Interviewer: The target is a DUF35 domain-containing protein from Oscillatoriales, possibly just one domain of it.

Its sequence is: MQNVNFIGYKCEVKVSRYAHGISPCLRLVDTEGMPIATATINVPNFQLPPDYVVIKNYSENEGILEALVAAEIVHPTGKTVPIGHSIGYICQLAPEVAAQLPSVELNNIKV

The starting design, a 79-residue minibinder, is: MYSEKMKEYLVKQFINDLEDEEEIFKGLFSSDRYKAKIYLNGKVYEVDYPPELIEYPHIKELLDFLKEGLGIKVEIEKQ

Predicted structure:
């Protein structure tokens, strides 16, 4: 998987799920293990396909969508959802990124 | 070592993660509120949040990194 360049850091993308759920979670971590950003937001009230994510591209995350697209991590759908006074971007995970999603553990699924 | 600008950025990331996820949980029924006070460079950053959000691993890991990795003073109290 390609590295993501964001805010001057070379980051790896950690692909996981939100705690006790099935929604994908994308995190950027630098080469030394420093957490750089969480690119996604958990939106359990929106029933998205399992390889779809909502990307935060505002405030300290401004530019992260462009960085993820440039590294071919996500493909924008052109659709958005509201997040308070901001907008989240609905994207589909690239197939090789979706393949890294952990298996779902049914006994750990929560809201 | 991590610059003061980067420390401030990560503090803001932590606050953003809490505030953004709270918008999703507004109807999910915790009446309890915690307040985190984060001390950096003579400033105090404050965020109120429901306790469920600190259980999210990405939020907990960032908080732990601020405290243990960067040595930032964080005070948390129930409201």
């Amino acid at each position: 998987m390609q590295n993501v360049n964001f805010i001057g850091y070379k980051c790896e993308v950690k692909v996981s799920r939100y705690a006790h759920g099935i929604s994908p979670c994308l995190r950027l971590v630098d080469t030394e293990g420093m957490p750089i950003a969480t690119a996604t937001i958990n939106v359990p009230n929106f029933q998205l396909p399992p390889d779809y994510v909502v990307i935060k591209n505002y405030s300290e995350n401004e530019g992260i969508l462009e960085a993820l697209v440039a590294a071919e991590i996500v493909h924008p759908t052109g659709k958005t959802v509201p997040i308070g006074h901001s907008i989240g971007y609905i994207c589909q995970l690239a197939p090789e990124v979706a393949a890294q999603l952990p298996s779902v553990e049914l006994n750990n699924i929560k809201v | 070592m991590y610059s003061e600008k980067m420390k401030e950025y990560l503090v803001k990331q932590f606050i953003n993660d809490l505030e953004d996820e709270e918008e999703i949980f507004k109807g999910l029924f915790s009446s309890d509120r915690y307040k985190a006070k984060i001390y950096l460079n003579g400033k105090v950053y404050e965020v109120d949040y429901p306790p469920e959000l600190i259980e999210y691993p990405h939020i907990k890991e960032l908080l732990d990194f601020l405290k243990e990795g960067l040595g930032i003073k964080v005070e948390i109290e129930k409201q």

How does it sit?

Designer: The binder's first helix runs from around the target's Ile7 and Met34, past Glu60 and Lys56, to Ile41 and Val43. Its third helix and the preceding loop cover the target's Tyr18, Arg27 and Pro35. All structures and outcomes here are computed predictions, with no affinity measurements behind them. Each round changes a binder residue in the template, meaning the best design so far.

Interviewer: Does histidine in place of Leu28 gain or lose affinity?

Designer: It is predicted to lose a great deal. The variant has no reliable placement on the target. Leu28 sits in a loop without any steady target contact, so the contacts don't explain this.

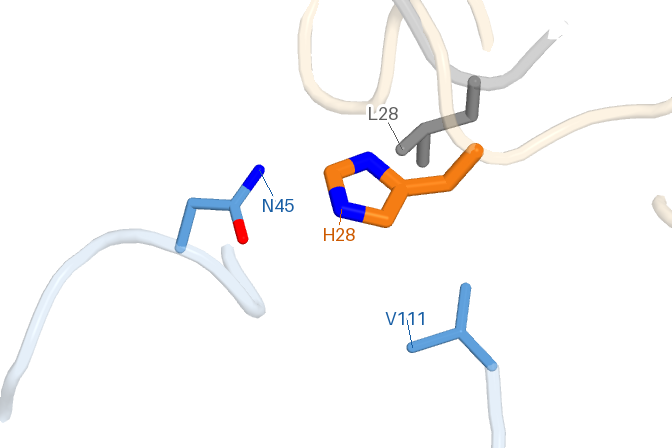
Histidine in place of Leu28 near the target's Asn45 and Val111, with the old side chain gray, the new one orange and target residues blue. Only one of the repeated predictions is pictured each time, with dashes for its possible hydrogen bonds; the discussion ignores those that don't recur across predictions.

Interviewer: Is asparagine in place of Leu10 worse than the template?

Designer: Yes, far worse in the prediction. Leu10, in the first helix, rests against the target's Met34, while the variant finds no dependable binding mode. A small polar amide is probably a poor partner for that greasy side chain.

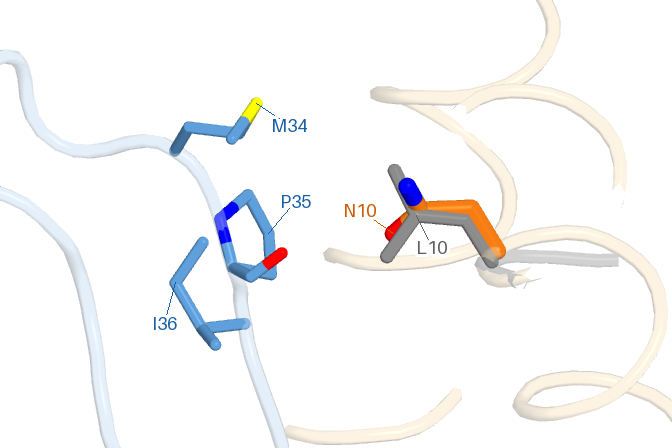
Asparagine in place of Leu10, with the target's Met34, Pro35 and Ile36.

Interviewer: How would you classify the effect of tryptophan in place of Met6?

Designer: Predicted binding is greatly decreased. Met6, a helical turn earlier, lies against the target's Tyr9 and Met34. With tryptophan, the complex becomes uncertain. Both residues are hydrophobic, so I suspect the large, rigid rings cannot fit where a flexible chain does.

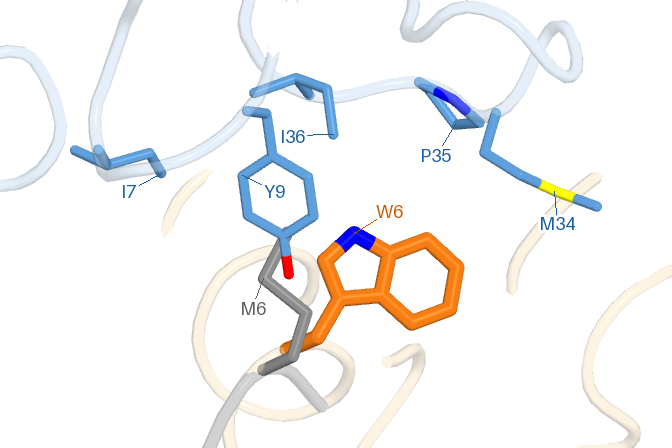
Tryptophan in place of Met6, with the target's Ile7, Tyr9, Met34 and Ile36.

Interviewer: Should I prioritize leucine in place of Ile24?

Designer: No, expected binding falls sharply. Ile24, late in the first helix, nestles against the target's Ile41 and Val43, and leucine yields no trustworthy arrangement. The side chains are isomers, which suggests that the position of the branch matters here.

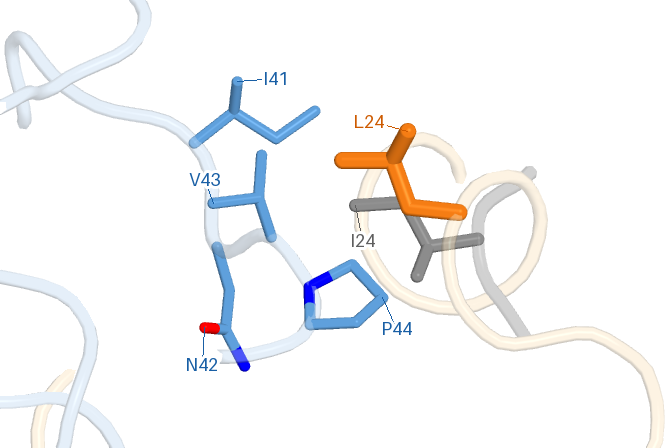
Leucine in place of Ile24, with the target's Ile41 and Val43.

Interviewer: Does tyrosine in place of Phe65 leave binding intact?

Designer: Yes, modelled binding is essentially untouched. Either ring lies against the target's Met34 and Pro35 from the third helix. The added hydroxyl seems to bring nothing, and the template keeps phenylalanine.

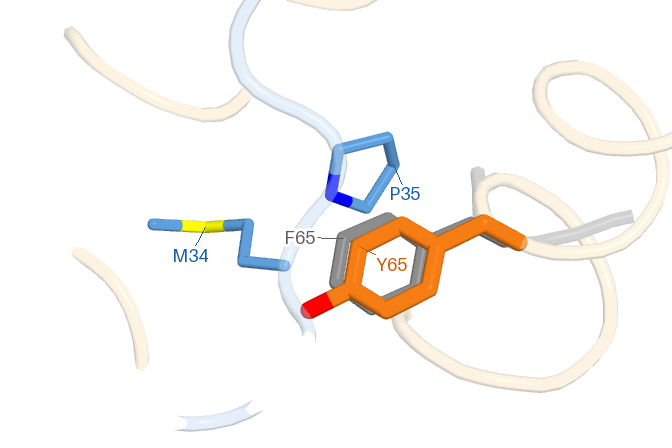
Tyrosine in place of Phe65, with the target's Met34 and Pro35.

Interviewer: How does valine in place of Asp20 affect the favourability of binding?

Designer: It goes down steeply in the prediction. Asp20, in the first helix, forms a salt bridge with the target's Lys56 and a hydrogen bond with its Tyr58. Valine's side chain can make neither, which plausibly explains why the variant has no settled position.

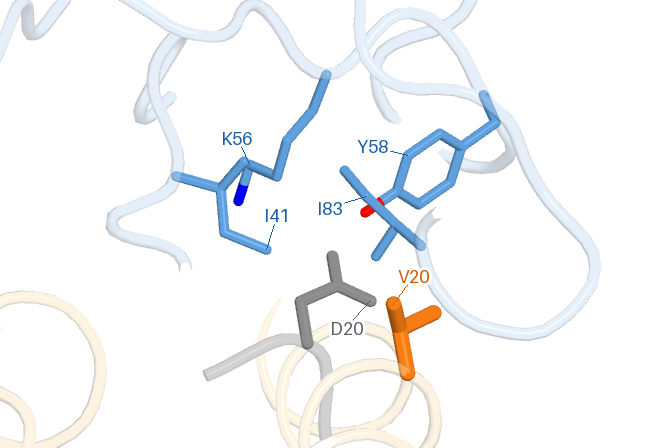
Valine in place of Asp20, with the target's Lys56 and Tyr58.

Interviewer: Tell me whether isoleucine in place of Phe65 gains or loses affinity.

Designer: It loses heavily, as computed. The ring's contact with the target's Met34 and Pro35 gives way to an unreliable complex. Since tyrosine is tolerated, this patch apparently needs a broad aromatic face, which a branched chain lacks.

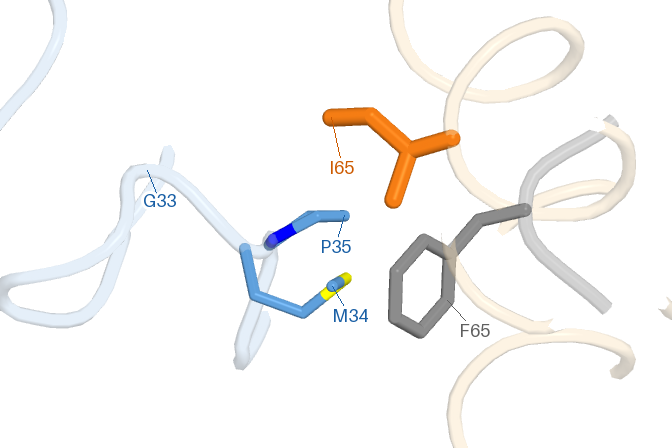
Isoleucine in place of Phe65, with the target's Met34 and Pro35.

Interviewer: Is lysine in place of Glu21 worse than the template?

Designer: Yes, it is predicted to be worse. Glu21, in the first helix, leans on the target's Asn42 and hydrogen-bonds to its backbone. Lysine still bonds to Asn42, but loses the backbone bond and the packing, perhaps because it reaches too far. Elsewhere some contacts appear, while the binder's Leu62 leaves the target's Pro35.

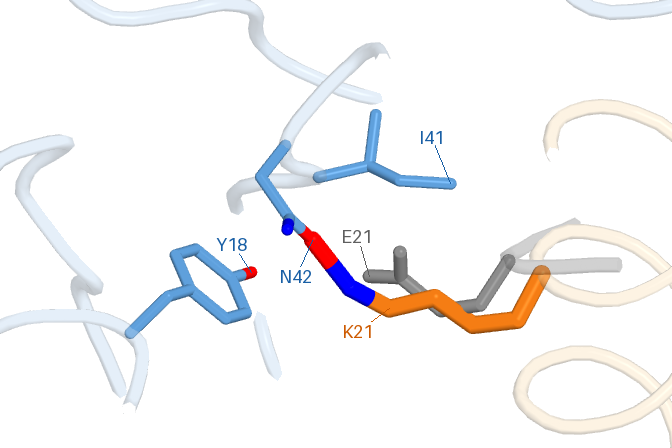
Lysine in place of Glu21, with the target's Tyr18, Ile41 and Asn42.

Interviewer: And glutamine in place of Glu21: increased, decreased or unchanged?

Designer: Predicted binding is increased. Glutamine keeps both the packing and the backbone bond at the target's Asn42, and also touches Ile41. Contacts shift around the binder's Met6 and Tyr9 too. I infer that the site suits glutamate's shape without its charge. This becomes the template.

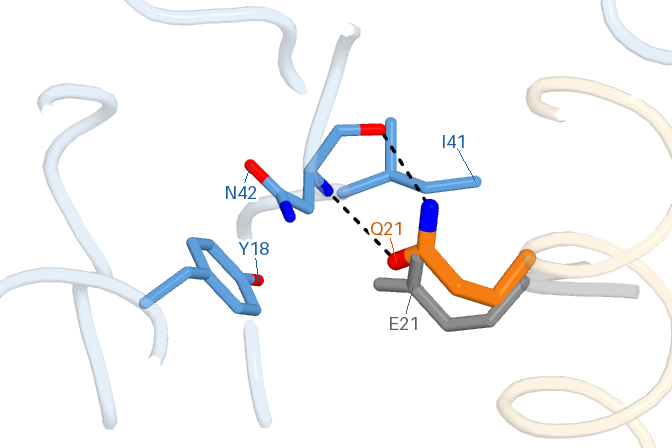
Glutamine in place of Glu21, with the target's Tyr18, Ile41 and Asn42.

Interviewer: Should I prioritize glutamate in place of Tyr56?

Designer: Yes, expected binding rises. In the template, this loop tyrosine touches the target's Tyr18 and Asn42 and hydrogen-bonds to the latter. Glutamate gives up Asn42, lies against Tyr18 and Ala19, and bonds to the backbone of Ala19 and His20 and to the His20 side chain. A carboxylate is a good acceptor for backbone NH groups, which may be the advantage. Glu56 joins Gln21 in the template.

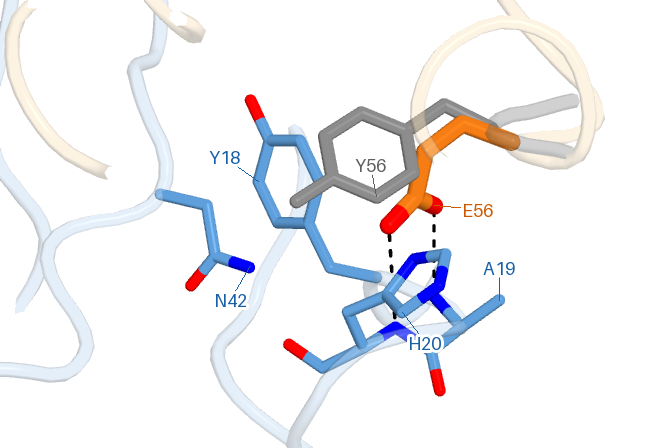
Glutamate in place of Tyr56, with the target's Tyr18, Ala19, His20 and Asn42.

Interviewer: Does leucine in place of Gln13 leave binding intact?

Designer: No, it impairs modelled binding. From the middle of the first helix, Gln13 touches the target's Ala37 and Glu60 and hydrogen-bonds to Asn61. Leucine retains only Ala37, so the amide's polar contacts probably matter.

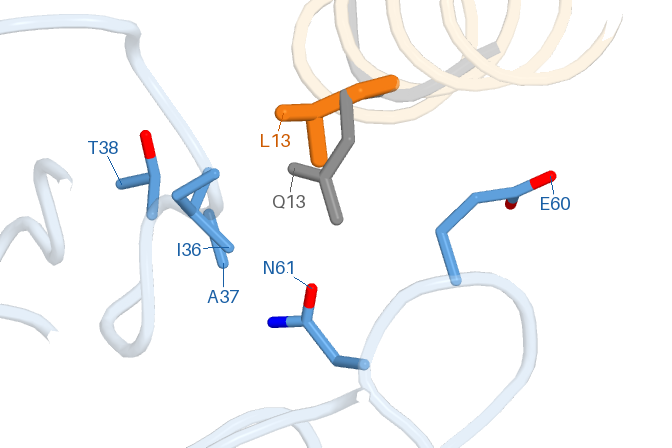
Leucine in place of Gln13, with the target's Ala37, Glu60 and Asn61.

Interviewer: On this template, how does histidine in place of Leu28 affect the favourability of binding?

Designer: It is about unaffected in the prediction. Leucine now grazes the target's Pro44 and Asn45, and histidine hydrogen-bonds to Asn45. Meanwhile the binder's Asn16 loses its bond to the target's Ser59, and Glu56 its bond to the target's His20 side chain. We keep leucine. The same replacement is very costly in the starting design, so its effect evidently depends on the rest of the binder.

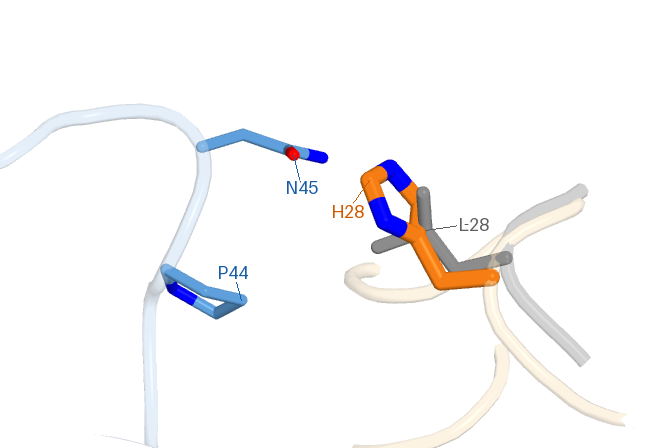
Histidine in place of Leu28, with the target's Pro44 and Asn45.

Interviewer: Does asparagine in place of Asp17 gain or lose affinity?

Designer: Neither; computed affinity is about the same. This first-helix aspartate forms a salt bridge with the target's Lys56 in the starting design, but now only brushes Lys56 and Thr38, as does asparagine. Its charge seems dispensable here, and the template stands.

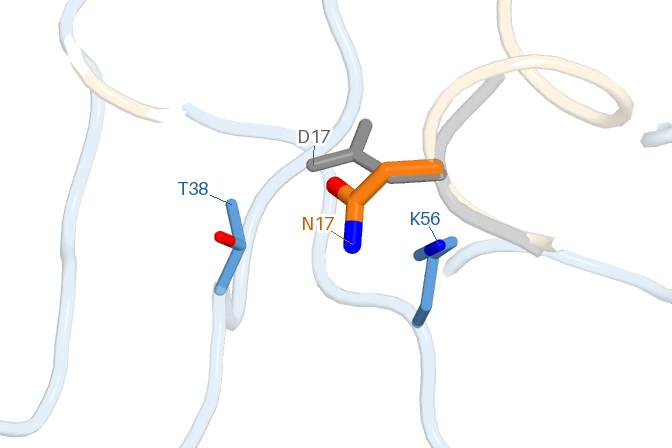
Asparagine in place of Asp17, with the target's Thr38 and Lys56.

Interviewer: Is histidine in place of Glu61 worse than the template?

Designer: No, it is predicted to be roughly equivalent. Glu61, in the third helix, forms a salt bridge with the target's Arg27. Histidine hydrogen-bonds to that arginine and touches Pro35, apparently an even trade. Glutamate stays.

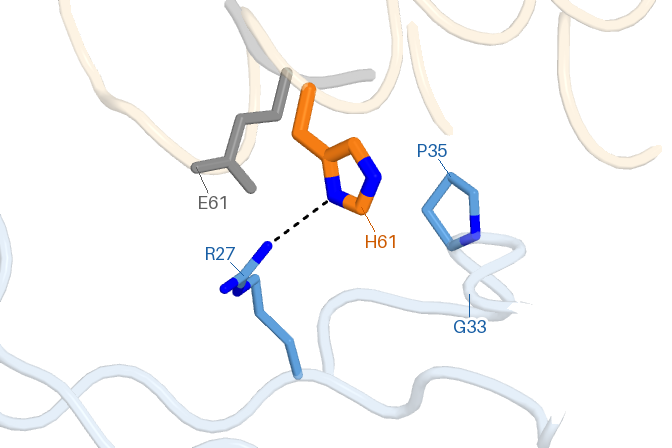
Histidine in place of Glu61, with the target's Arg27 and Pro35.

Interviewer: How would you classify arginine in place of Glu56?

Designer: Expected binding is greatly decreased. Glutamate's bonds to the target's Ala19 and His20 give way to a complex with no credible arrangement. Arginine is long, positive and a hydrogen-bond donor, probably a mismatch for a loop that suits an acceptor.

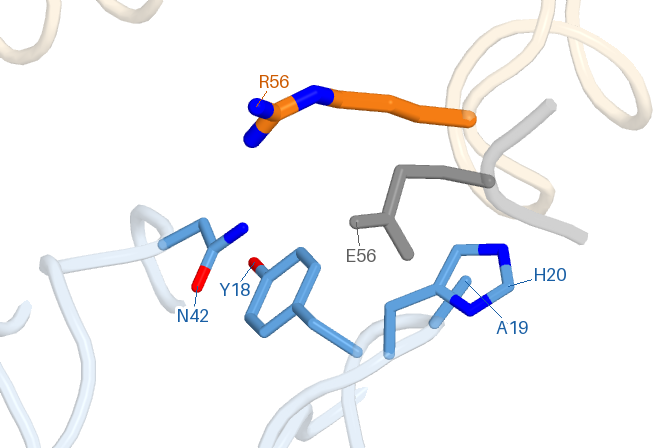
Arginine in place of Glu56, with the target's Tyr18, Ala19 and His20.

Interviewer: Should I prioritize methionine in place of Glu56?

Designer: No, predicted binding drops a long way. Methionine loses glutamate's contacts with the target's Tyr18, Ala19 and His20, and merely skims Asn42. The binder's Gln13 also loses its bond to the target's Asn61. A similar length seems insufficient without the polar tip.

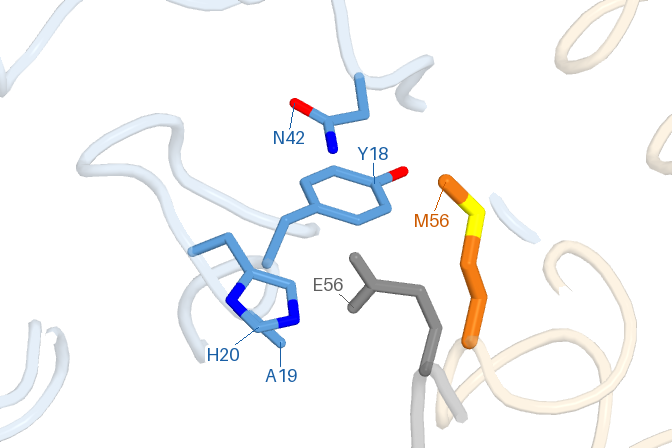
Methionine in place of Glu56, with the target's Tyr18, Ala19, His20 and Asn42.

Interviewer: Does phenylalanine in place of Glu52 leave binding intact?

Designer: Yes, modelled binding hardly changes. Glu52, in the second helix, scarcely reaches the target's His20. Phenylalanine settles against it, but the binder's Glu56 loses its bond to that side chain, so the effects may cancel. The template is unchanged.

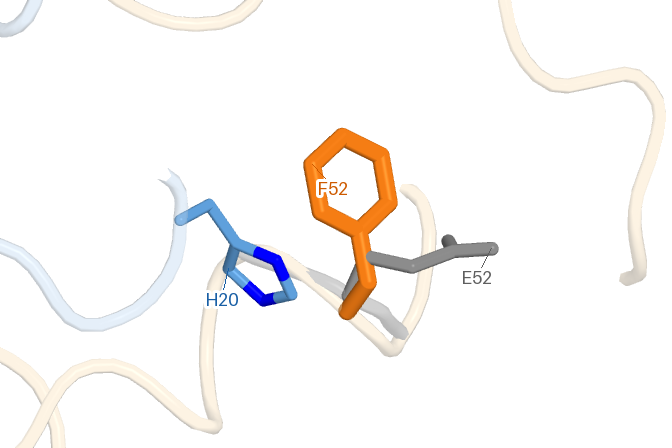
Phenylalanine in place of Glu52, with the target's His20.

Interviewer: How does histidine in place of the binder's Tyr9 affect the favourability of binding?

Designer: It goes up in the prediction. Both first-helix rings touch the target's Ile7 and Glu60 and hydrogen-bond to the backbone of Ile36, so their own contacts don't explain the gain. The smaller ring may let the helix sit differently: the binder's Met6 shifts from the target's Met34 to Ile7 and Ile36, and Asn16 gains packing against Glu60 while Lys12 loses it. His9 is carried forward.

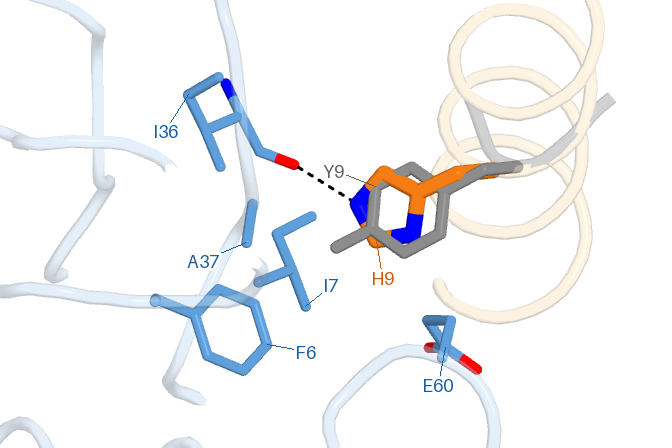
Histidine in place of Tyr9, with the target's Ile7, Ile36 and Glu60.

Interviewer: Which design comes out best overall?

Designer: The one combining His9, Gln21 and Glu56. It is predicted to bind far better than the start, with a confidently modelled interface.

Its sequence is: MYSEKMKEHLVKQFINDLEDQEEIFKGLFSSDRYKAKIYLNGKVYEVDYPPELIEEPHIKELLDFLKEGLGIKVEIEKQ

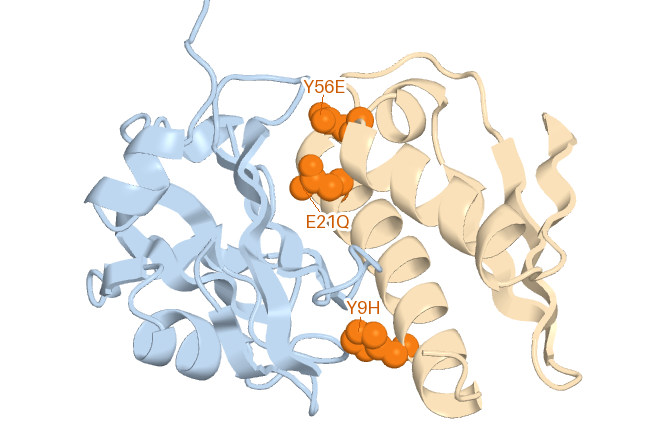
The whole final complex, with the target pale blue, the binder pale orange and the side chains that differ from the start as orange spheres.

Interviewer: What does this target want from a binder?

Designer: The predictions favor well-fitted hydrophobic side chains: Met6 and Leu10 around the target's Ile36, Ile24 against its Ile41 and Val43, and an aromatic ring at position 65 over its Met34 and Pro35.

They also favor precisely placed polar groups. The binder's His9 bonds to the target's Ile36 backbone, Gln13 to Asn61, Asp20 to Lys56 and Tyr58, Gln21 to the Asn42 backbone, and Glu56 to the loop at Ala19 and His20. The binder's His58 also contacts the target's Tyr18 and Arg27, but its contribution is untested. Binder positions 17, 52 and 61 tolerate the replacements tried, and 28 does so only in the improved design.

The predictions argue against tryptophan at 6, asparagine at 10, leucine at 24 and isoleucine at 65. They likewise disfavor greasy side chains replacing the polar ones at 13, 20 and 56, and positive charges at 21 and 56.